Biochemist: The target is a HEAT repeat domain-containing protein from Paenibacillus, possibly just one domain of it, and the binder is an 86-residue minibinder.

Target: MNDPREFLPFCAVRALGAYYSYAKEDQQVMIQSIIKTAMNDSRWRMREASAMALQSIGEDGFALVRQLIDMWEEGANGFEQRAFVAALAHPPLLKKKENTLYCLQLATRIMESMGSGEVQYEDAEHFRVLSKGLEYSLSVFVASEPEAGFAMLEKFAKSPDNRIIKIVKSNLGKSRLSKKYALQVAEILKSLTIQERT

Starting binder: MSKREVIIEGLEELKKYVSKDKELSDMVDDILDVVKNNEMTKETLTKILKGLAVLFLQVKDPVAKKQAIELLHMVMDRIIEVEKKE

Folding the sequences together gives this model.
């Protein structure tokens, strides 16, 4: 049974995201700290609340959420990176091409970091949680800008890292891509089969 | 007027706009109880803030929503003040 007090903190974090654009600058700094703490909570519902808070900030203005992500990106751990992509994988935020291109660029930097020879997240849970988030979120970005999005998936389909390949395969299987972009999906899946044989 | 009394008056005013909604009215009463019966420590103010944030999300009346924002401002300012002293 969920602790009723746990439900209250979840709602409060989400509500503070919706309030953020009304807050004074020093209040915004406090809200930023609360969201960052929630991004790193051991409880998945609290981590989800942090992503929802960022979504709400982005709905009030994409530049607002972009500023936060830009501020946090350097040195971000896997839980924080998951919160970024989960928040941005929200179609109301992806109506402008430039905003979706930002999301694809952010996802590319994260995927490159995960696939590098020295990429070690603080613990395996961070990598696992980030990977699960990317298994969904990339498909939302790709569907919003298919040309650049499929180029990104094609790039990572060539990765020697099976964990990166798993993320690519999962996104290619999402109905928003597999049903609408069947030819592009099939082409990348074919290239993955060829690579696995070599 | 003390900052506690200002917060109480703001909550009593907000309650007038949600009086027909038992859930919202009960939420306001719960927040009022915390404000009236506890010292305004950082812990207490954070509890009040969380209650106000939930109230803000659930209130639909535009006037009540604006009043919830004003209360959020006041409580956030108070938390910042308390943190500077700690």
């Amino acid at each position: 049974m969920n602790d009723p007090r746990e439900f209250l903190p979840f709602c409060a974090v989400r509500a503070l995201g919706a309030y953020y654009s009304y807050a004074k600058e020093d209040q915004q700094v406090m809200i930023q700290s609360i969201i960052k703490t929630a991004m790193n909570d051991s409880r998945w519902r609290m981590r989800e609340a942090s992503a929802m808070a960022l979504q709400s900030i982005g709905e009030d203005g994409f530049a607002l959420v972009r500023q936060l992500i830009d501020m946090w990106e350097e040195g971000a751990n896997g839980f924080e990176q998951r919160a970024f992509v989960a928040a941005l994988a929200h179609p109301p935020l992806l109506k402008k091409k430039e905003n979706t291109l930002y999301c694809l660029q952010l996802a590319t930097r994260i995927m490159e970091s995960m696939g590098s020879g020295e990429v070690q997240y603080e613990d395996a849970e961070h990598f696992r949680v980030l990977s699960k988030g990317l298994e969904y979120s990339l498909s939302v970005f790709v569907a919003s800008e298919p040309e650049a999005g499929f180029a990104m998936l094609e790039k990572f389909a060539k990765s020697p890292d099976n964990r990166i390949i798993k993320i690519v395969k999962s996104n290619l299987g999402k109905s928003r891509l597999s049903k609408k972009y069947a030819l592009q999906v099939a082409e990348i899946l074919k290239s993955l089969t060829i690579q696995e044989r070599t | 007027m003390s900052k506690r009394e200002v917060i109480i008056e703001g909550l009593e005013e907000l309650k007038k706009y949600v009086s027909k909604d038992k859930e919202l009215s009960d939420m306001v009463d719960d927040i009022l109880d915390v404000v009236k019966n506890n010292e305004m420590t950082k812990e207490t103010l954070t509890k009040i803030l969380k209650g106000l944030a939930v109230l803000f999300l659930q209130v639909k009346d535009p006037v009540a929503k604006k009043q919830a924002i004003e209360l959020l401002h006041m409580v956030m300012d108070r938390i910042i003040e308390v943190e500077k002293k700690e």

Where do they meet?

Structural biologist: On a mostly helical surface. Binder helix 3 covers a largely nonpolar stretch of the target from C11 to Y19, while helix 4 runs past target Y19 and Y22 toward K24, D26, Q27 and M30. Every structure and binding outcome here is a prediction, with no measurement behind it.

Biochemist: What does L72I do to the binder?

Structural biologist: Predicted affinity is lower. L72 in helix 4 rests against target Y19. Isoleucine branches closer to the backbone and may fit that ring less well, though the mutant has no reliable pose to inspect.

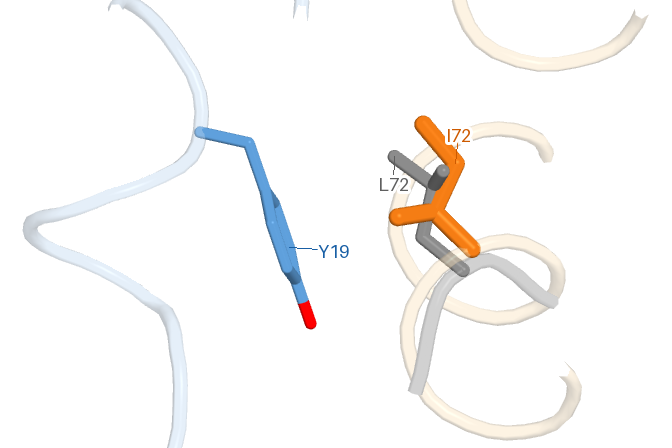
L72I beside target Y19, with the old side chain gray, the new one orange and target residues blue. Only one of the repeated predictions is pictured each time, with dashes for its possible hydrogen bonds; the text follows the consensus of the predictions, so the two can differ.

Biochemist: And F56A+D77G?

Structural biologist: The modelled interface deteriorates sharply, leaving the binder's placement uncertain. The pair removes a helix 3 ring that touches target A18 and Y19, along with helix 4's salt bridge to target K24 and a hydrogen bond to Q27. Either loss could matter.

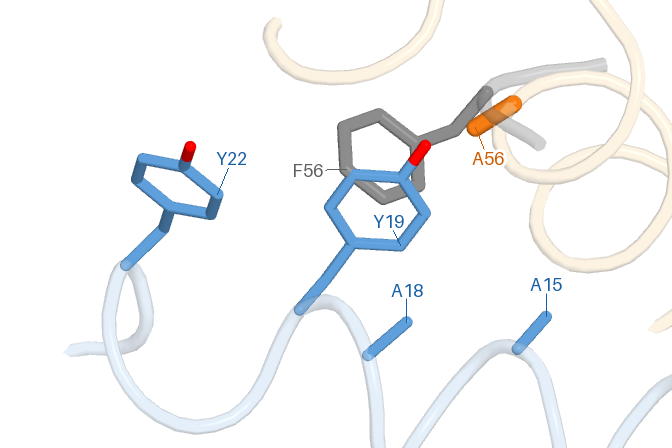
F56A with target A15, A18, Y19 and Y22.

Biochemist: How does H73K+I79V fare?

Structural biologist: It is expected to reduce affinity. In helix 4, H73 hydrogen-bonds to target Y19, Q27 and the Y22 backbone, and I79 touches target M30. Lysine changes the bonding geometry and valine has less reach, but no dependable pose shows what follows.

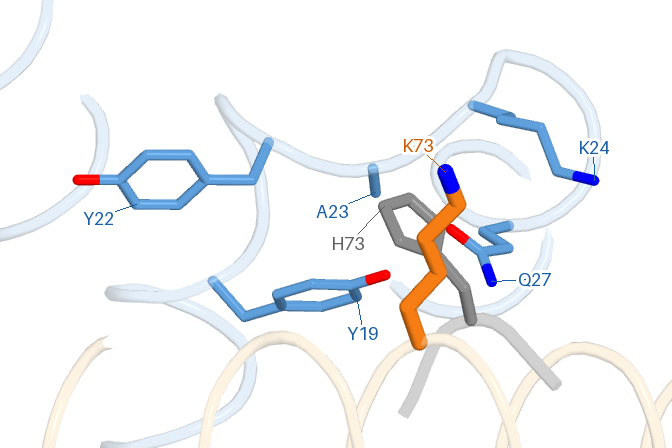
H73K among target Y19, Y22, A23, K24 and Q27.

Biochemist: What about F56Y+L57E+D77N?

Structural biologist: Predicted affinity is much lower, with no settled binding mode. The mutant adds a hydroxyl near target A18 and Y19, puts a charge by A15 and neutralizes the partner of K24. Their effects cannot be separated.

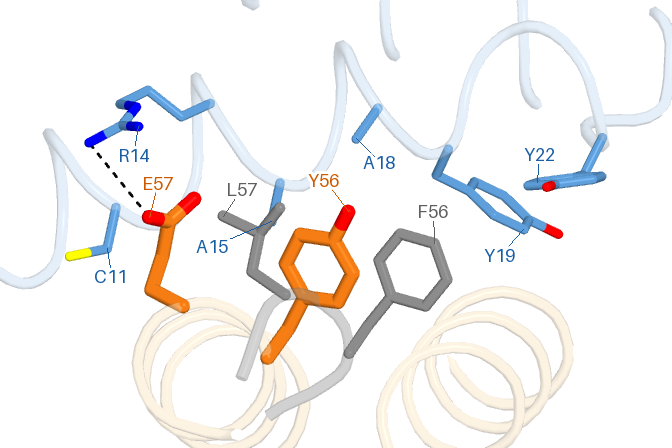
F56Y and L57E near target C11, R14, A15, A18, Y19 and Y22.

Biochemist: And L49F+I69K+I79S?

Structural biologist: That is predicted to impair binding severely. The original side chains make nonpolar contacts: L49 with target L16, I69 with Y19 and Y22, and I79 with M30. Adding bulk, charge and polarity there plausibly spoils the fit, although the new contacts are unresolved.

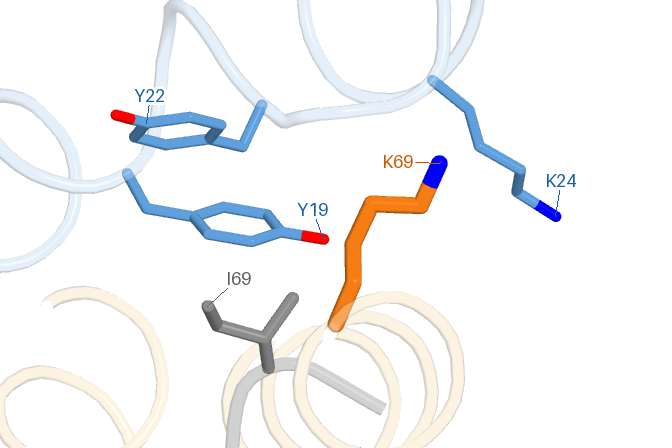
I69K with target Y19, Y22 and K24.

Biochemist: What happens with I69Y alone?

Structural biologist: The modelled interface deteriorates badly. I69 in helix 4 nestles against target Y19 and Y22, a space that may not accept another ring. The mutant yields no trustworthy pose to check this.

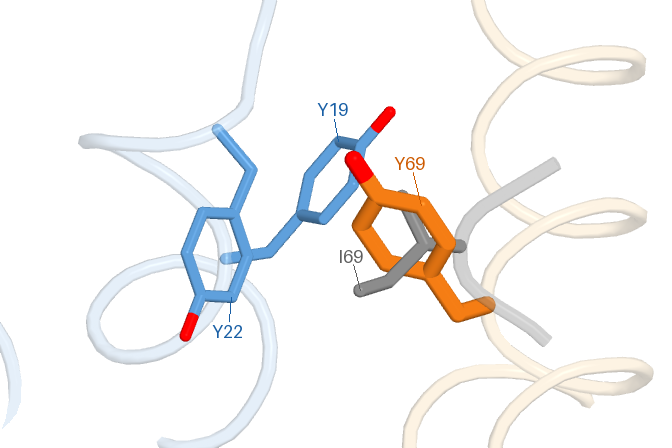
I69Y beside target Y19 and Y22.

Biochemist: And K50Y?

Structural biologist: Predicted affinity is much higher. The helix 3 lysine touches only target A12, whereas tyrosine also covers L8 and P9. A broad ring probably suits this nonpolar patch better than a flexible, charged chain. Binder V54 also gains contact with target A12, and binder M76 with Y19 and I31. This mutant becomes the working design.

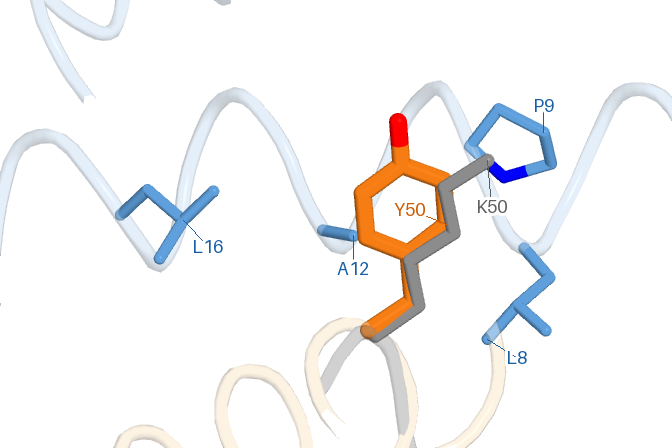
K50Y with target L8, P9, A12 and L16.

Biochemist: On that background, what does K20G do?

Structural biologist: Predicted affinity is essentially unchanged. This binder position lies in a loop, and neither residue makes a lasting contact with the target. The working design keeps its lysine.

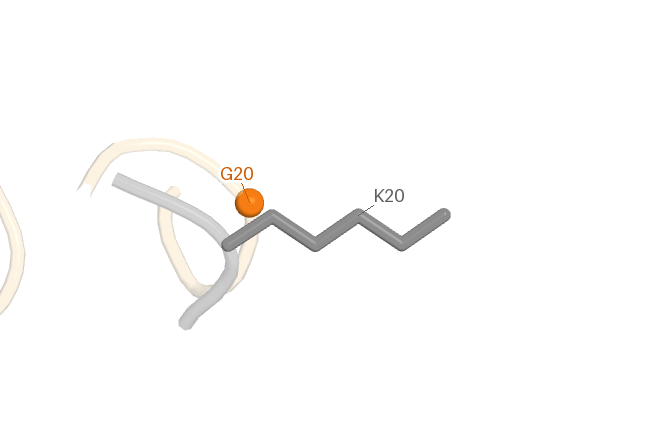
K20G in the binder, with no target residue near enough to draw.

Biochemist: How about I69Y+D77W?

Structural biologist: It is expected to reduce affinity greatly, and the pose becomes unreliable. Tyrosine may again crowd target Y19 and Y22, while tryptophan cannot form the salt bridge to K24. Since I69Y is damaging alone in the starting binder, this says little about position 77.

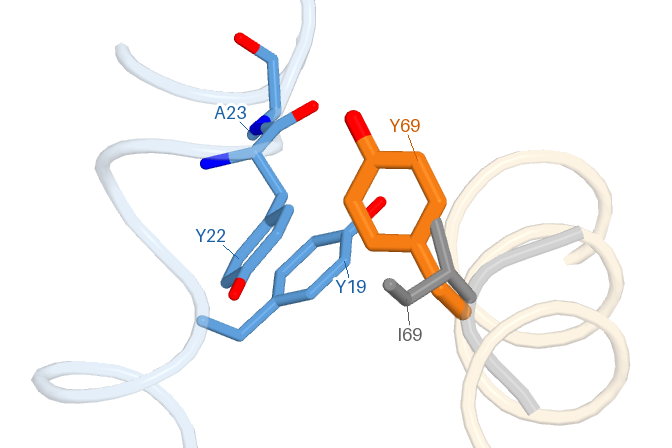
I69Y near target Y19, Y22 and A23, with the mutant overlaid on the earlier design's pose.

Biochemist: And I69Y+H73A?

Structural biologist: Predicted affinity again falls far below that of the working design, with no clear placement. Alanine gives up the histidine side chain's hydrogen bond to target Y19, and any room it frees evidently fails to compensate for tyrosine at 69.

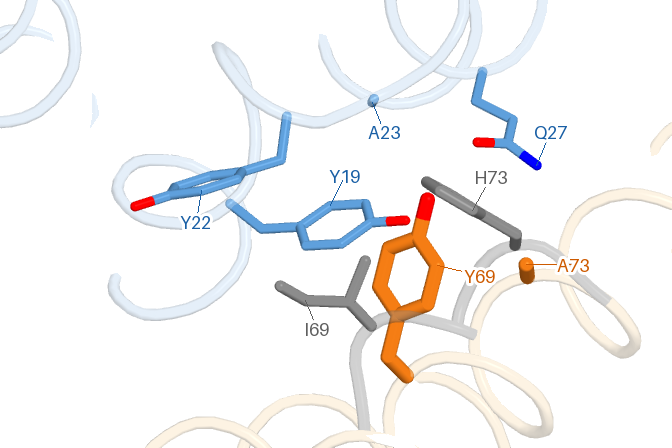
I69Y and H73A with target Y19, Y22, A23 and Q27.

Biochemist: What does V54N do?

Structural biologist: It is predicted to impair binding. Valine in helix 3 sits snugly against target C11 and A12, while asparagine only grazes C11 and A15. A polar amide is probably a poor match for these small, nonpolar residues.

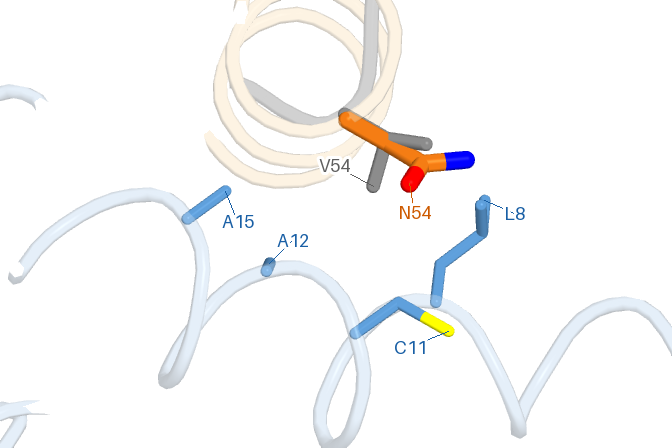
V54N near target L8, C11, A12 and A15.

Biochemist: And Y50A+M76I?

Structural biologist: The modelled interface deteriorates markedly. Alanine keeps target P9 but loses L8 and A12, and binder V54 loses A12 too. Isoleucine at 76 in helix 4 keeps target Y19, Q27 and M30 but loses I31. A new salt bridge from binder K42 to target D3, with a like charge nearby at R5, does not compensate. Given K50Y, the missing ring is a likely contributor.

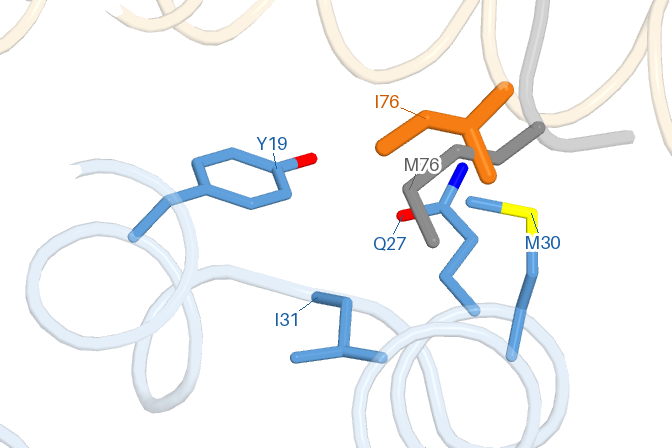
M76I with target Y19, Q27, M30 and I31.

Biochemist: What about F56V+L72M?

Structural biologist: Predicted affinity is far lower, and no convincing pose emerges. F56 spans target A18, Y19 and Y22 in the working design, and L72 also meets Y19. Shrinking one and making the other more flexible may loosen the enclosure around Y19.

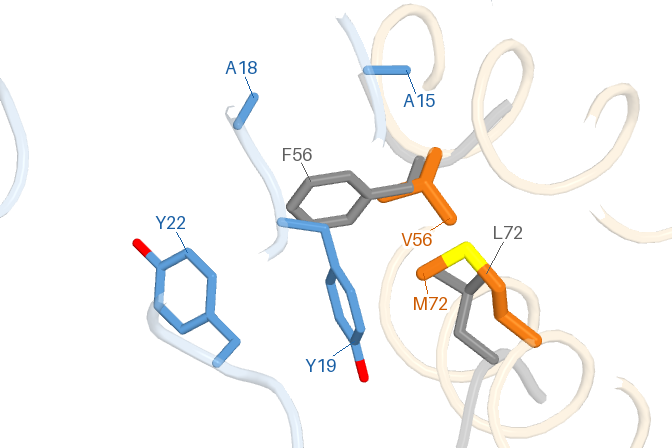
F56V and L72M around target A15, A18, Y19 and Y22.

Biochemist: And I80P?

Structural biologist: It is expected to reduce affinity substantially. I80 lies against target D26 and Q27, contacts that proline does not sustain. Proline lacks a backbone NH and may distort helix 4, which could explain why the distant binder Y50 also loses target L8 and P9.

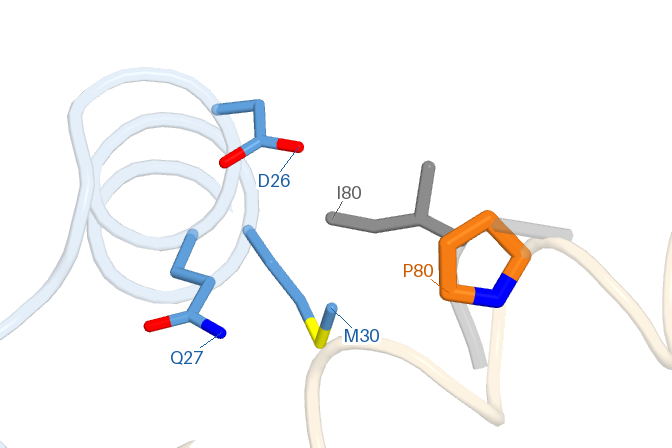
I80P near target D26, Q27 and M30.

Biochemist: How does L57D+M76L fare?

Structural biologist: The modelled interface improves. Aspartate in helix 3 keeps leucine's contact with target A15. Leucine at 76 retains target Y19, Q27 and M30 while losing I31, and binder H73 gains a backbone hydrogen bond with Y19. Leucine may offer a less flexible fit than methionine, but the contacts do not clearly explain the gain or assign it to either substitution. Both enter the working design.

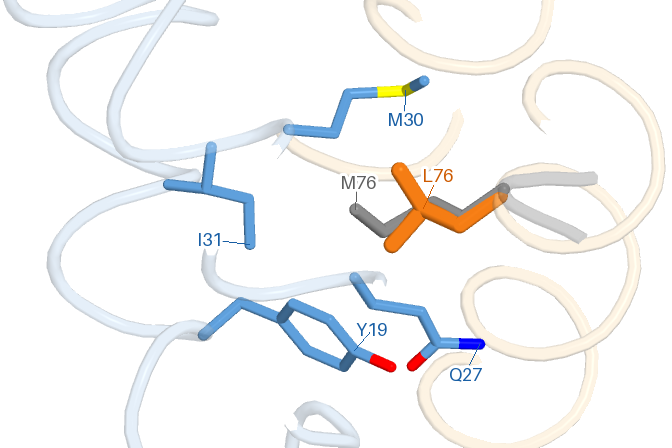
M76L with target Y19, Q27, M30 and I31.

Biochemist: And I69L?

Structural biologist: It is predicted to impair binding strongly. Leucine still touches target Y19 and Y22, but binder F56 loses A18, and binder H73 loses its backbone hydrogen bond with Y19 while gaining a bond to Q27. With tyrosine also faring poorly, position 69 seems to need isoleucine's particular shape.

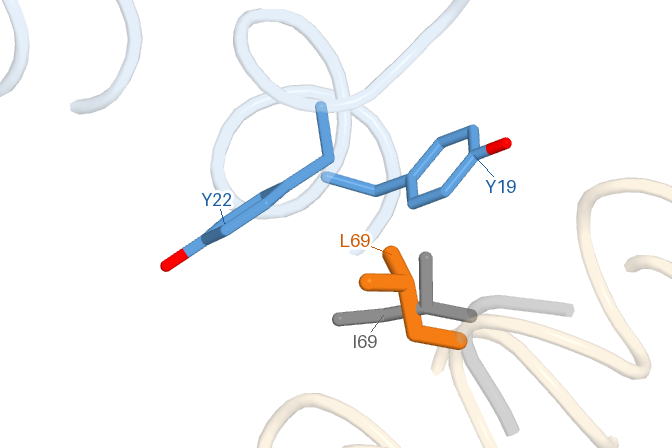
I69L beside target Y19 and Y22.

Biochemist: What about K47D+G51R+H73S?

Structural biologist: Predicted affinity is higher. In helix 3, K47 and G51 have no persistent target contact; now aspartate brushes target L8 and arginine lies against it, presumably using its long carbon chain. Serine at 73 gives up histidine's side-chain hydrogen bonds to target Y19 and the Y22 backbone, adds one to Q27, and keeps the backbone bonds with Y19 and Q27. Binder I69 gains a backbone hydrogen bond with Y19. Credit belongs to the set, which joins the working design.

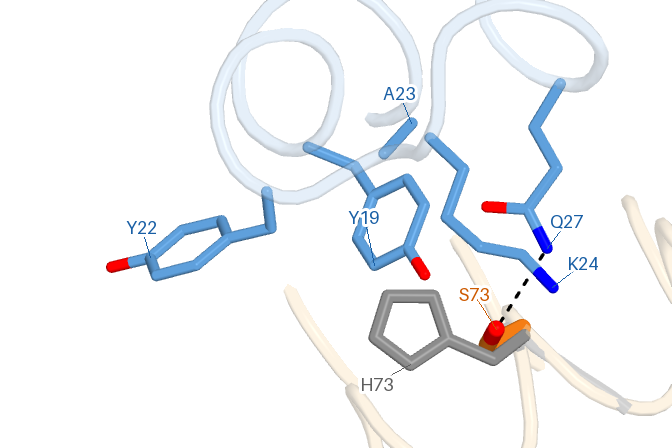
H73S among target Y19, Y22, A23, K24 and Q27.

Biochemist: And L49Y+E83W?

Structural biologist: The modelled interface deteriorates considerably. Tyrosine still meets target L16, and tryptophan presses against M30, which glutamate only skims. However, binder Y50 loses target L8, A53 loses L16, and I69 loses its backbone bond with Y19. The added bulk may shift the binder, though either ring could be responsible.

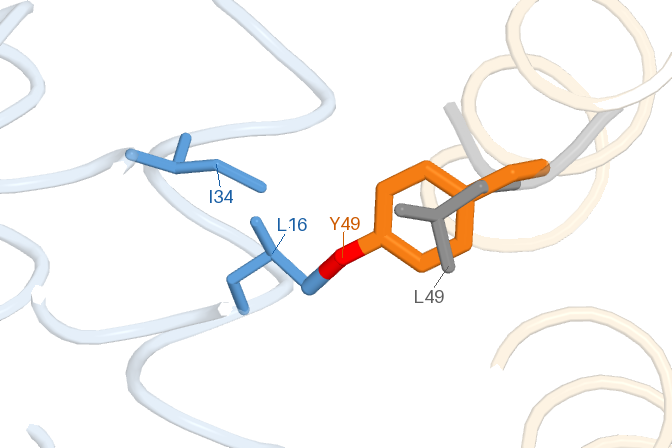
L49Y with target L16 and I34.

Biochemist: Which design comes out best overall?

Structural biologist: The one carrying K47D+K50Y+G51R+L57D+H73S+M76L. Its predicted affinity is much higher than the starting binder's, and its interface is modelled with confidence.

Final binder: MSKREVIIEGLEELKKYVSKDKELSDMVDDILDVVKNNEMTKETLTDILYRLAVLFDQVKDPVAKKQAIELLSMVLDRIIEVEKKE

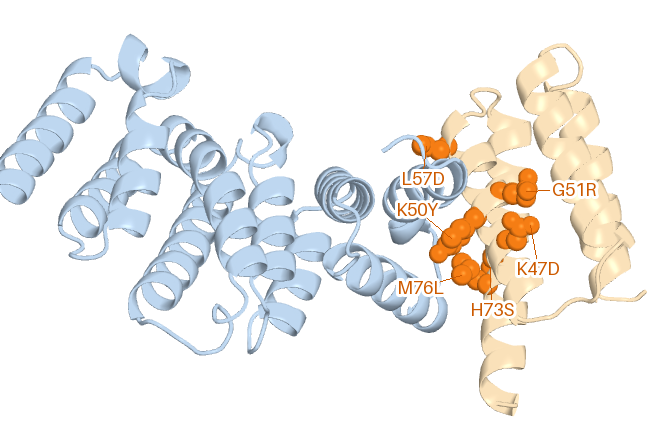
The final complex, with the target pale blue, the binder pale orange and side chains that differ from the start shown as orange spheres.

Biochemist: So what does this target want from a binder?

Structural biologist: The predictions favor close-fitting cover for its nonpolar surface. On helix 3, that means an aromatic ring at 50 over target L8, P9 and A12, and a small hydrophobic residue at 54 against C11 and A12. Binder L49 and A53 meet target L16.

Around target Y19, the favored arrangement is phenylalanine at 56, isoleucine at 69 and leucines at 72 and 76. Shape appears critical at 69 and 72, where even swapping leucine and isoleucine lowers predicted affinity. Further along helix 4, binder I79 and I80 cover target M30, and D77 pairs with K24 and Q27 despite the nearby negative D26. Aspartate at 47 and 57, arginine at 51 and serine at 73 are accommodated, though the evidence comes only from combinations.

The predictions argue against tyrosine or leucine at 69, a polar amide at 54 and proline at 80. Less certainly, because other substitutions accompany them, they also disfavor shrinking the rings at 50 and 56, removing the charge at 77 and putting an aromatic residue at 49.